User: The target is a bacterial YbgC/FadM family acyl-CoA thioesterase.

Target sequence: MVEARLRVIYGDTDQMGVVYYANYFRYFEFARGEFFRAHGGSYRELESTGLLLPVVEASAHYKASARYDDMLLIRTTLGELRRASLVFTYELLRDGDSPTLLCTGRTLHACVGRDGKPQRLPEAIARLKAADDSDT

Starting binder: MTLEEAKELIERALFKLWKLMVKYMDFSDDPEWSKTQEEIHEVIHEMQKIVRGKKELTEKDKKRFEKLLKRLAKLFDKFKEIAKRLEEERAKAQ

All structures and binding effects here are inferred by computation, not observed.

Is the binder change S28M likely to hurt the interaction?

Reply: No, it is predicted to help, and this mutant becomes the running best. S28, in a binder loop, hydrogen-bonds to target R83. Methionine gives up that bond but packs against both R83 and A84, and the wider contact may outweigh the loss. Binder M25, Q37 and H45 also gain contacts.

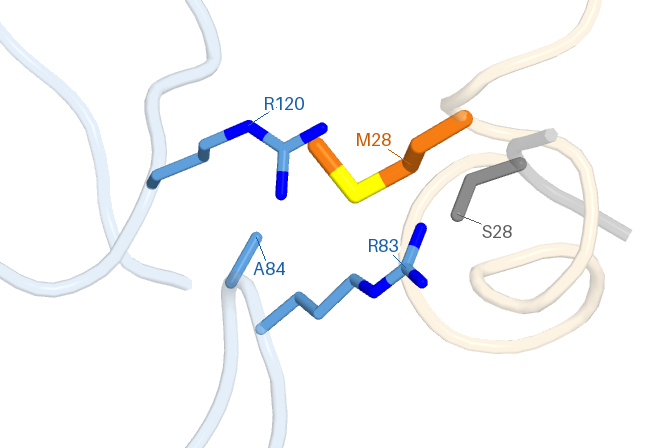
S28M near target R83, A84 and R120, with the old side chain gray, the new one orange and target residues blue. These views use one predicted model apiece and draw its polar contacts as dashes; the description keeps to bonds found in a majority of the models.

User: Does the mutant with F15M, M21D and R52Q show enhanced affinity over the running best?

Reply: No, predicted affinity is greatly diminished, with no reliable bound structure. In the running best, F15 touches target V56, M21 lies against A84, A110 and P118, and R52 forms a salt bridge with D115. Burying aspartate among nonpolar residues could be costly, but the three changes cannot be separated.

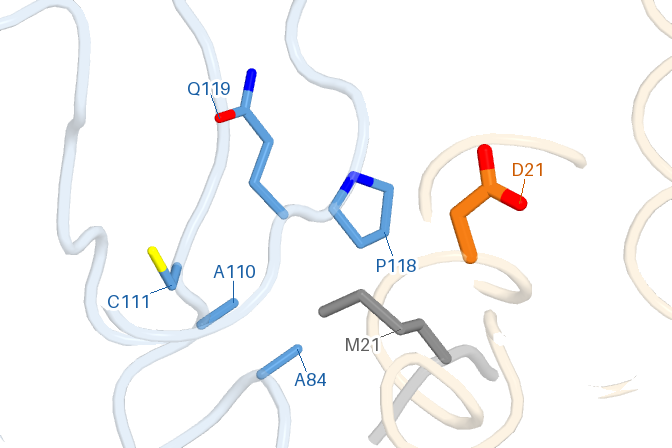
M21D near target A84, A110, C111, P118 and Q119.

User: Does V22L leave the target bound more firmly?

Reply: No, far less firmly in the prediction, which finds no convincing pose. V22, in the binder's first helix, nestles against target S85, L108 and A110. Leucine is also nonpolar but longer, so the site probably has little spare room.

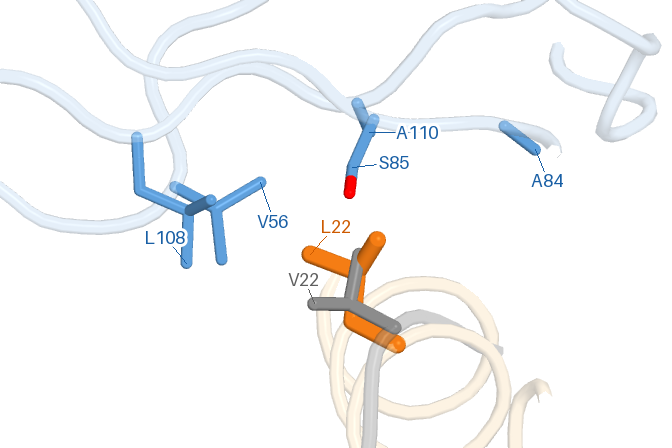
V22L near target V56, A84, S85, L108 and A110.

User: Describe how M25F affects predicted affinity.

Reply: It falls sharply, and no dependable complex emerges. Binder M25 lies along the target stretch from R82 to S85. A rigid ring may not fit where a flexible chain does.

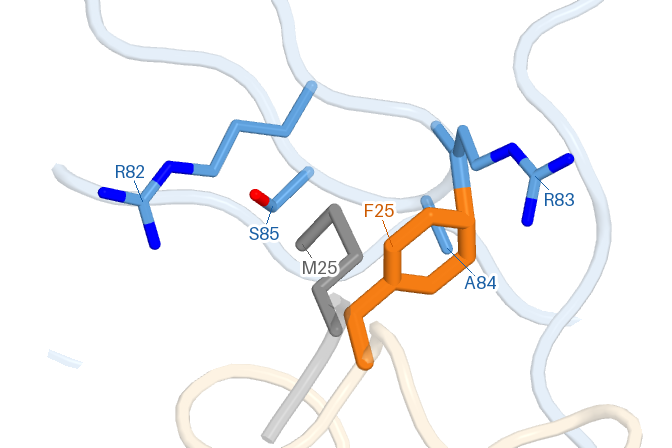
M25F near target R82, R83, A84 and S85.

User: After F15H, E38D and H41I, how well does this binder bind?

Reply: About as well as before, by prediction, so the running best stays. H15 still touches target V56, and D38 gains a salt bridge with K117. I41 keeps packing on K117 but loses histidine's hydrogen bonds to the D115 and K117 backbone. Binder L14, L17 and W18 each lose a contact too. Gains and losses may cancel.

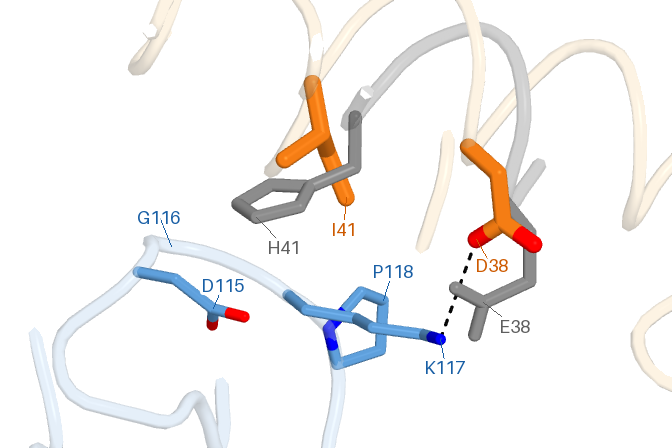
H41I and E38D near target D115, G116, K117 and P118.

User: Is the combination of L14H, F15R and V22K an upgrade?

Reply: No, it is a large predicted downgrade, without a credible pose. The original residues, all in the first helix, touch target G116, V56 and the S85, L108 and A110 patch, respectively. Polar or charged replacements probably suit these surfaces poorly, though no single change can be blamed.

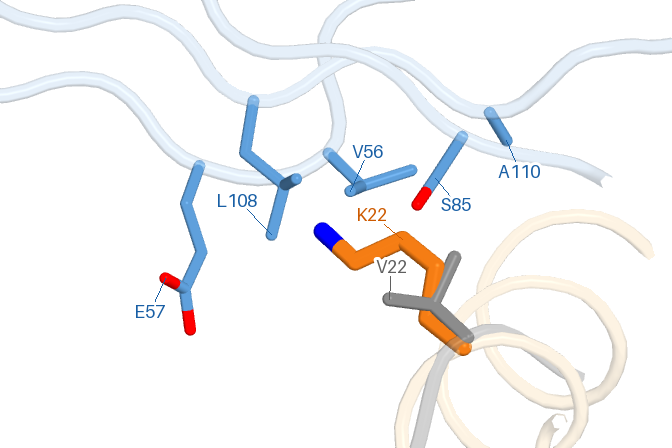
V22K laid onto the earlier design's pose, near target V56, E57, S85, L108 and A110.

User: Is M21Q likely to hurt the interaction?

Reply: Yes, it likely hurts badly, as the binder has no trustworthy placement. Glutamine is close to methionine in size, which suggests that target A84, A110 and P118 need a nonpolar partner.

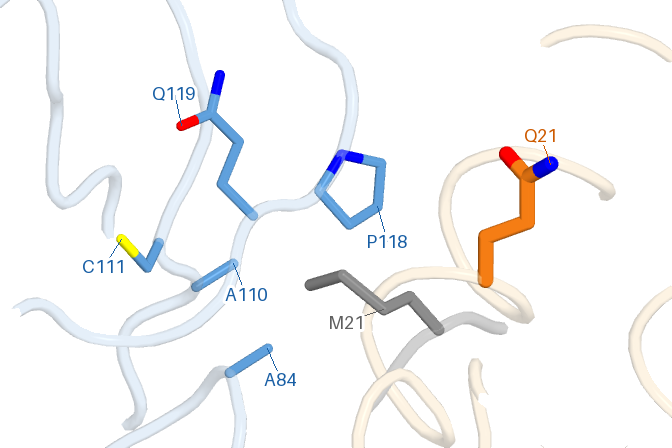
M21Q near target A84, A110, C111, P118 and Q119.

User: Does Q48M enhance affinity over the running best?

Reply: Yes, predicted affinity is enhanced, and the change is kept. Q48, in the binder's second helix, hydrogen-bonds to the backbone of target D115, while methionine packs against that residue. An exposed hydrogen bond competes with water, so packing may be worth more here.

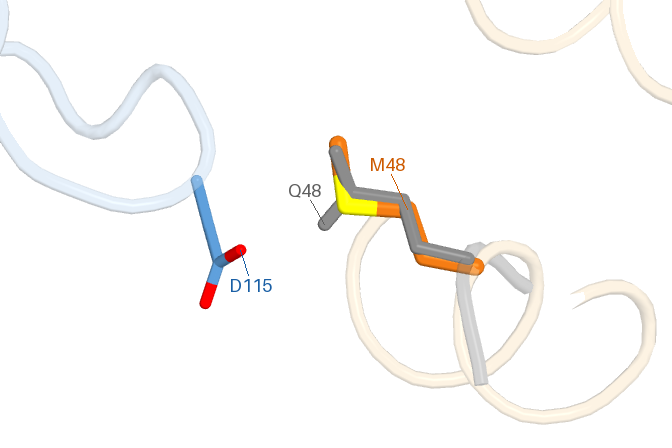
Q48M near target D115.

User: With K19L, is the target held more firmly?

Reply: No, much less firmly according to the model, which cannot settle on a pose. Binder K19 only grazes target V56, so the contacts do not explain this result.

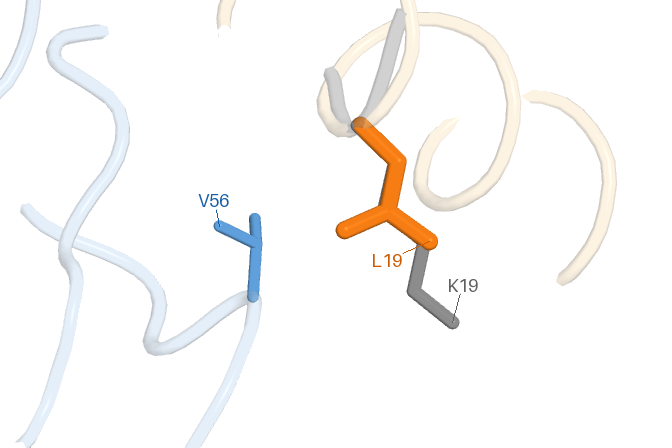
K19L laid onto the earlier design's pose, near target V56.

User: What does H41S do to predicted affinity?

Reply: It falls steeply. Serine still touches target K117 but is probably too short to make histidine's hydrogen bonds to the D115 and K117 backbone. Binder V22, M28 and M48 also lose contacts with target R82, R120 and D115, respectively.

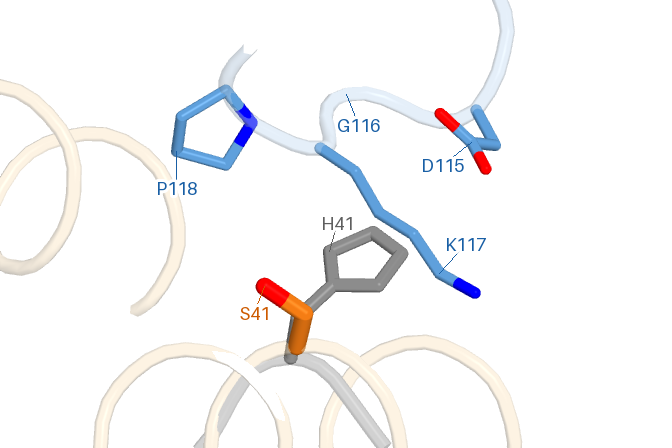
H41S near target D115, G116, K117 and P118.

User: How well does the binder bind after L14A?

Reply: Probably far less well, since no reliable complex is predicted. Binder L14 rests on target G116. Glycine has no side chain, so the binder may need leucine's reach to cover it.

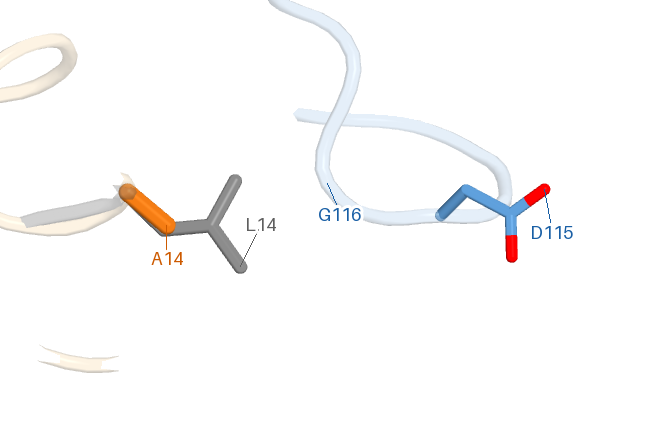
L14A laid onto the earlier design's pose, near target D115 and G116.

User: Is H41D an upgrade?

Reply: No, it is a severe predicted downgrade, with no convincing bound structure. Aspartate cannot donate hydrogen bonds to the target backbone as histidine can, and nearby target D115 may repel it.

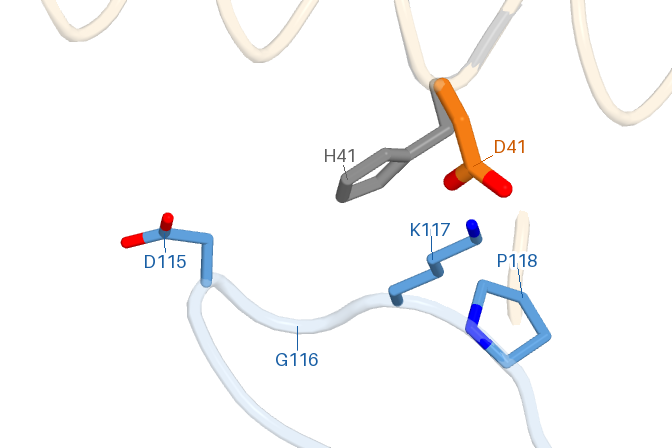
H41D laid onto the earlier design's pose, near target D115, G116, K117 and P118.

User: Is M25E likely to weaken the interaction?

Reply: No, it is expected to help, and this mutant is the new running best. Glutamate keeps methionine's packing on target R82 and R83. In place of packing on A84 and S85, it hydrogen-bonds to the backbone of R83, A84 and S85, and to the S85 side chain. It also forms a salt bridge with R82, while binder D26 loses its own. This target loop appears well arranged to cradle a carboxylate.

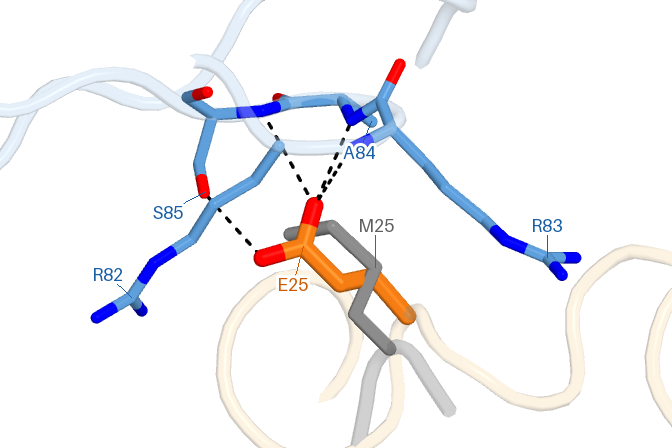
M25E near target R82, R83, A84 and S85.

User: Do F15L, Q37L and R90A together enhance affinity?

Reply: Yes, computed affinity is enhanced, and all three are carried forward. F15 only brushes target V55 in the preceding design, whereas L15 packs against V56. L37 touches target P118 as glutamine does, but offers a more nonpolar surface. Position 90, in the third helix, makes no steady contact either way. The credit cannot be divided among them.

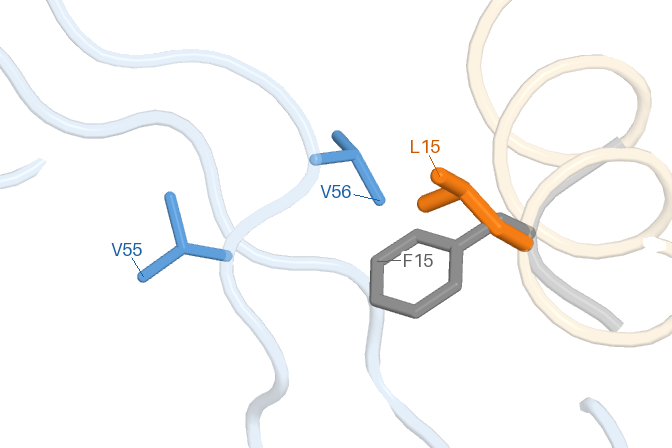
F15L near target V55 and V56.

User: On this running best, does H41S leave the target bound more firmly?

Reply: No, the prediction is again less firmly, though the drop is smaller than before. Histidine now packs on target D115, K117 and P118 as well as making its backbone hydrogen bonds. Serine retains only the packing on K117, and binder E25 stops packing on target R83.

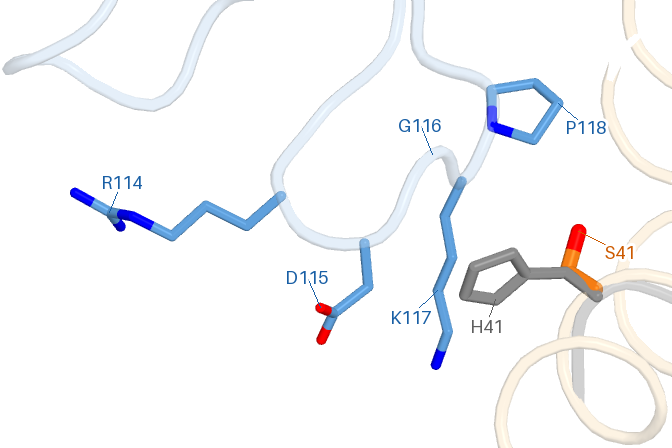
H41S near target R114, D115, G116, K117 and P118.

User: Describe the effect of D26E on predicted affinity.

Reply: It holds steady, so the change is not kept. In the running best, binder D26 again forms a salt bridge with target R82. E26 trades this for a backbone hydrogen bond with R83, and binder E25 loses its packing on R83. The D26 salt bridge therefore seems dispensable.

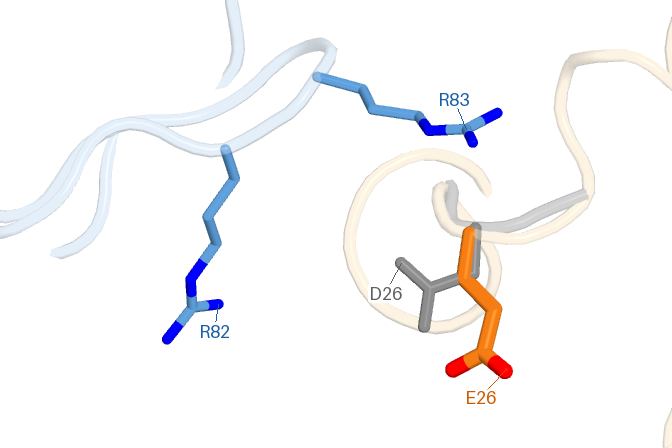
D26E near target R82 and R83.

User: After L17F, how well does it bind?

Reply: Less well, according to the prediction. Both side chains touch target P118, and binder K19 gains contact with V56. However, binder H41 loses its packing on P118 and its hydrogen bond to the K117 backbone. The larger ring may crowd this part of the interface.

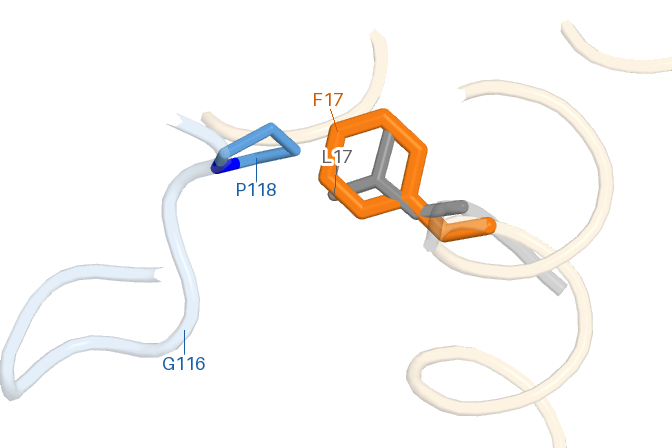
L17F near target G116 and P118.

User: Is H41E an upgrade?

Reply: No, it is a major predicted downgrade. Glutamate touches only target K117 and makes neither backbone hydrogen bond, while binder H45 and M48 lose contact with target D115. As with aspartate, charge repulsion may contribute.

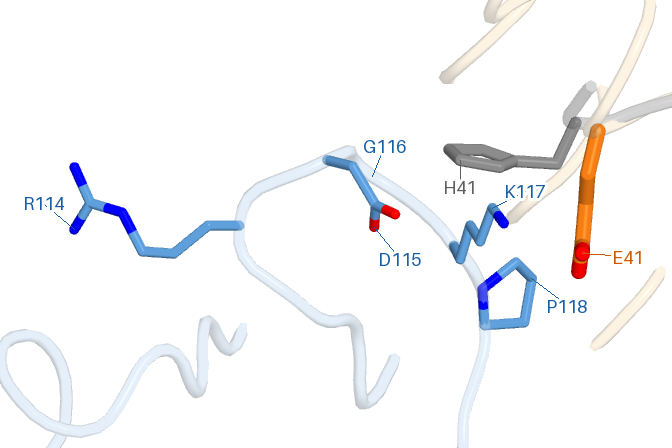
H41E near target R114, D115, G116, K117 and P118.

User: Which design is best overall, and what does this target want?

Reply: The best carries F15L, M25E, S28M, Q37L, Q48M and R90A, and is predicted to bind far better than the start, with a confidently modelled interface.

Final binder: MTLEEAKELIERALLKLWKLMVKYEDFMDDPEWSKTLEEIHEVIHEMMKIVRGKKELTEKDKKRFEKLLKRLAKLFDKFKEIAKRLEEEAAKAQ

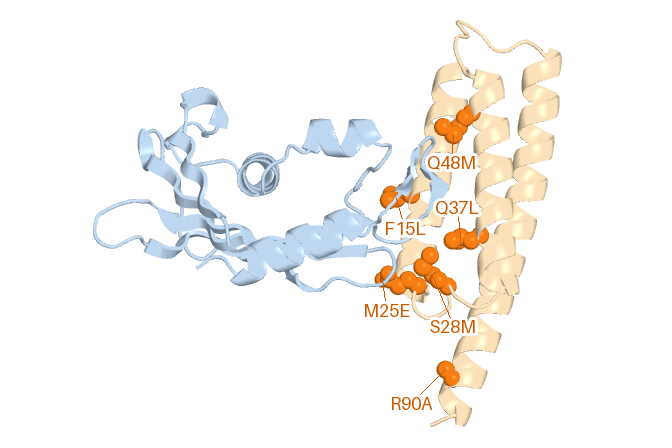
The final complex, with the target pale blue, the binder pale orange and side chains that differ from the start as orange spheres.

The predictions favor a closely fitted, nonpolar first helix. Binder M21 covers target A84, A110 and P118, and the small V22 fits against S85, L108 and A110. Binder W18, never varied, spans target P54, V56, A110, V112 and G116. Leucine suits positions 14 and 17, and K19 is worth keeping for unclear reasons.

In the binder's loop, they favor glutamate at 25 to engage target R82 through S85, with methionine at 28 alongside. Position 26 accepts either acidic residue.

In the second helix, they favor methionine at 48 against target D115, and histidine at 41 to bond with the D115 and K117 backbone. Isoleucine at 41 is tolerated, at least alongside F15H and E38D.

They argue against polar residues at 21, extra bulk at 17 or 22, phenylalanine at 25, alanine at 14, and serine or acidic residues at 41.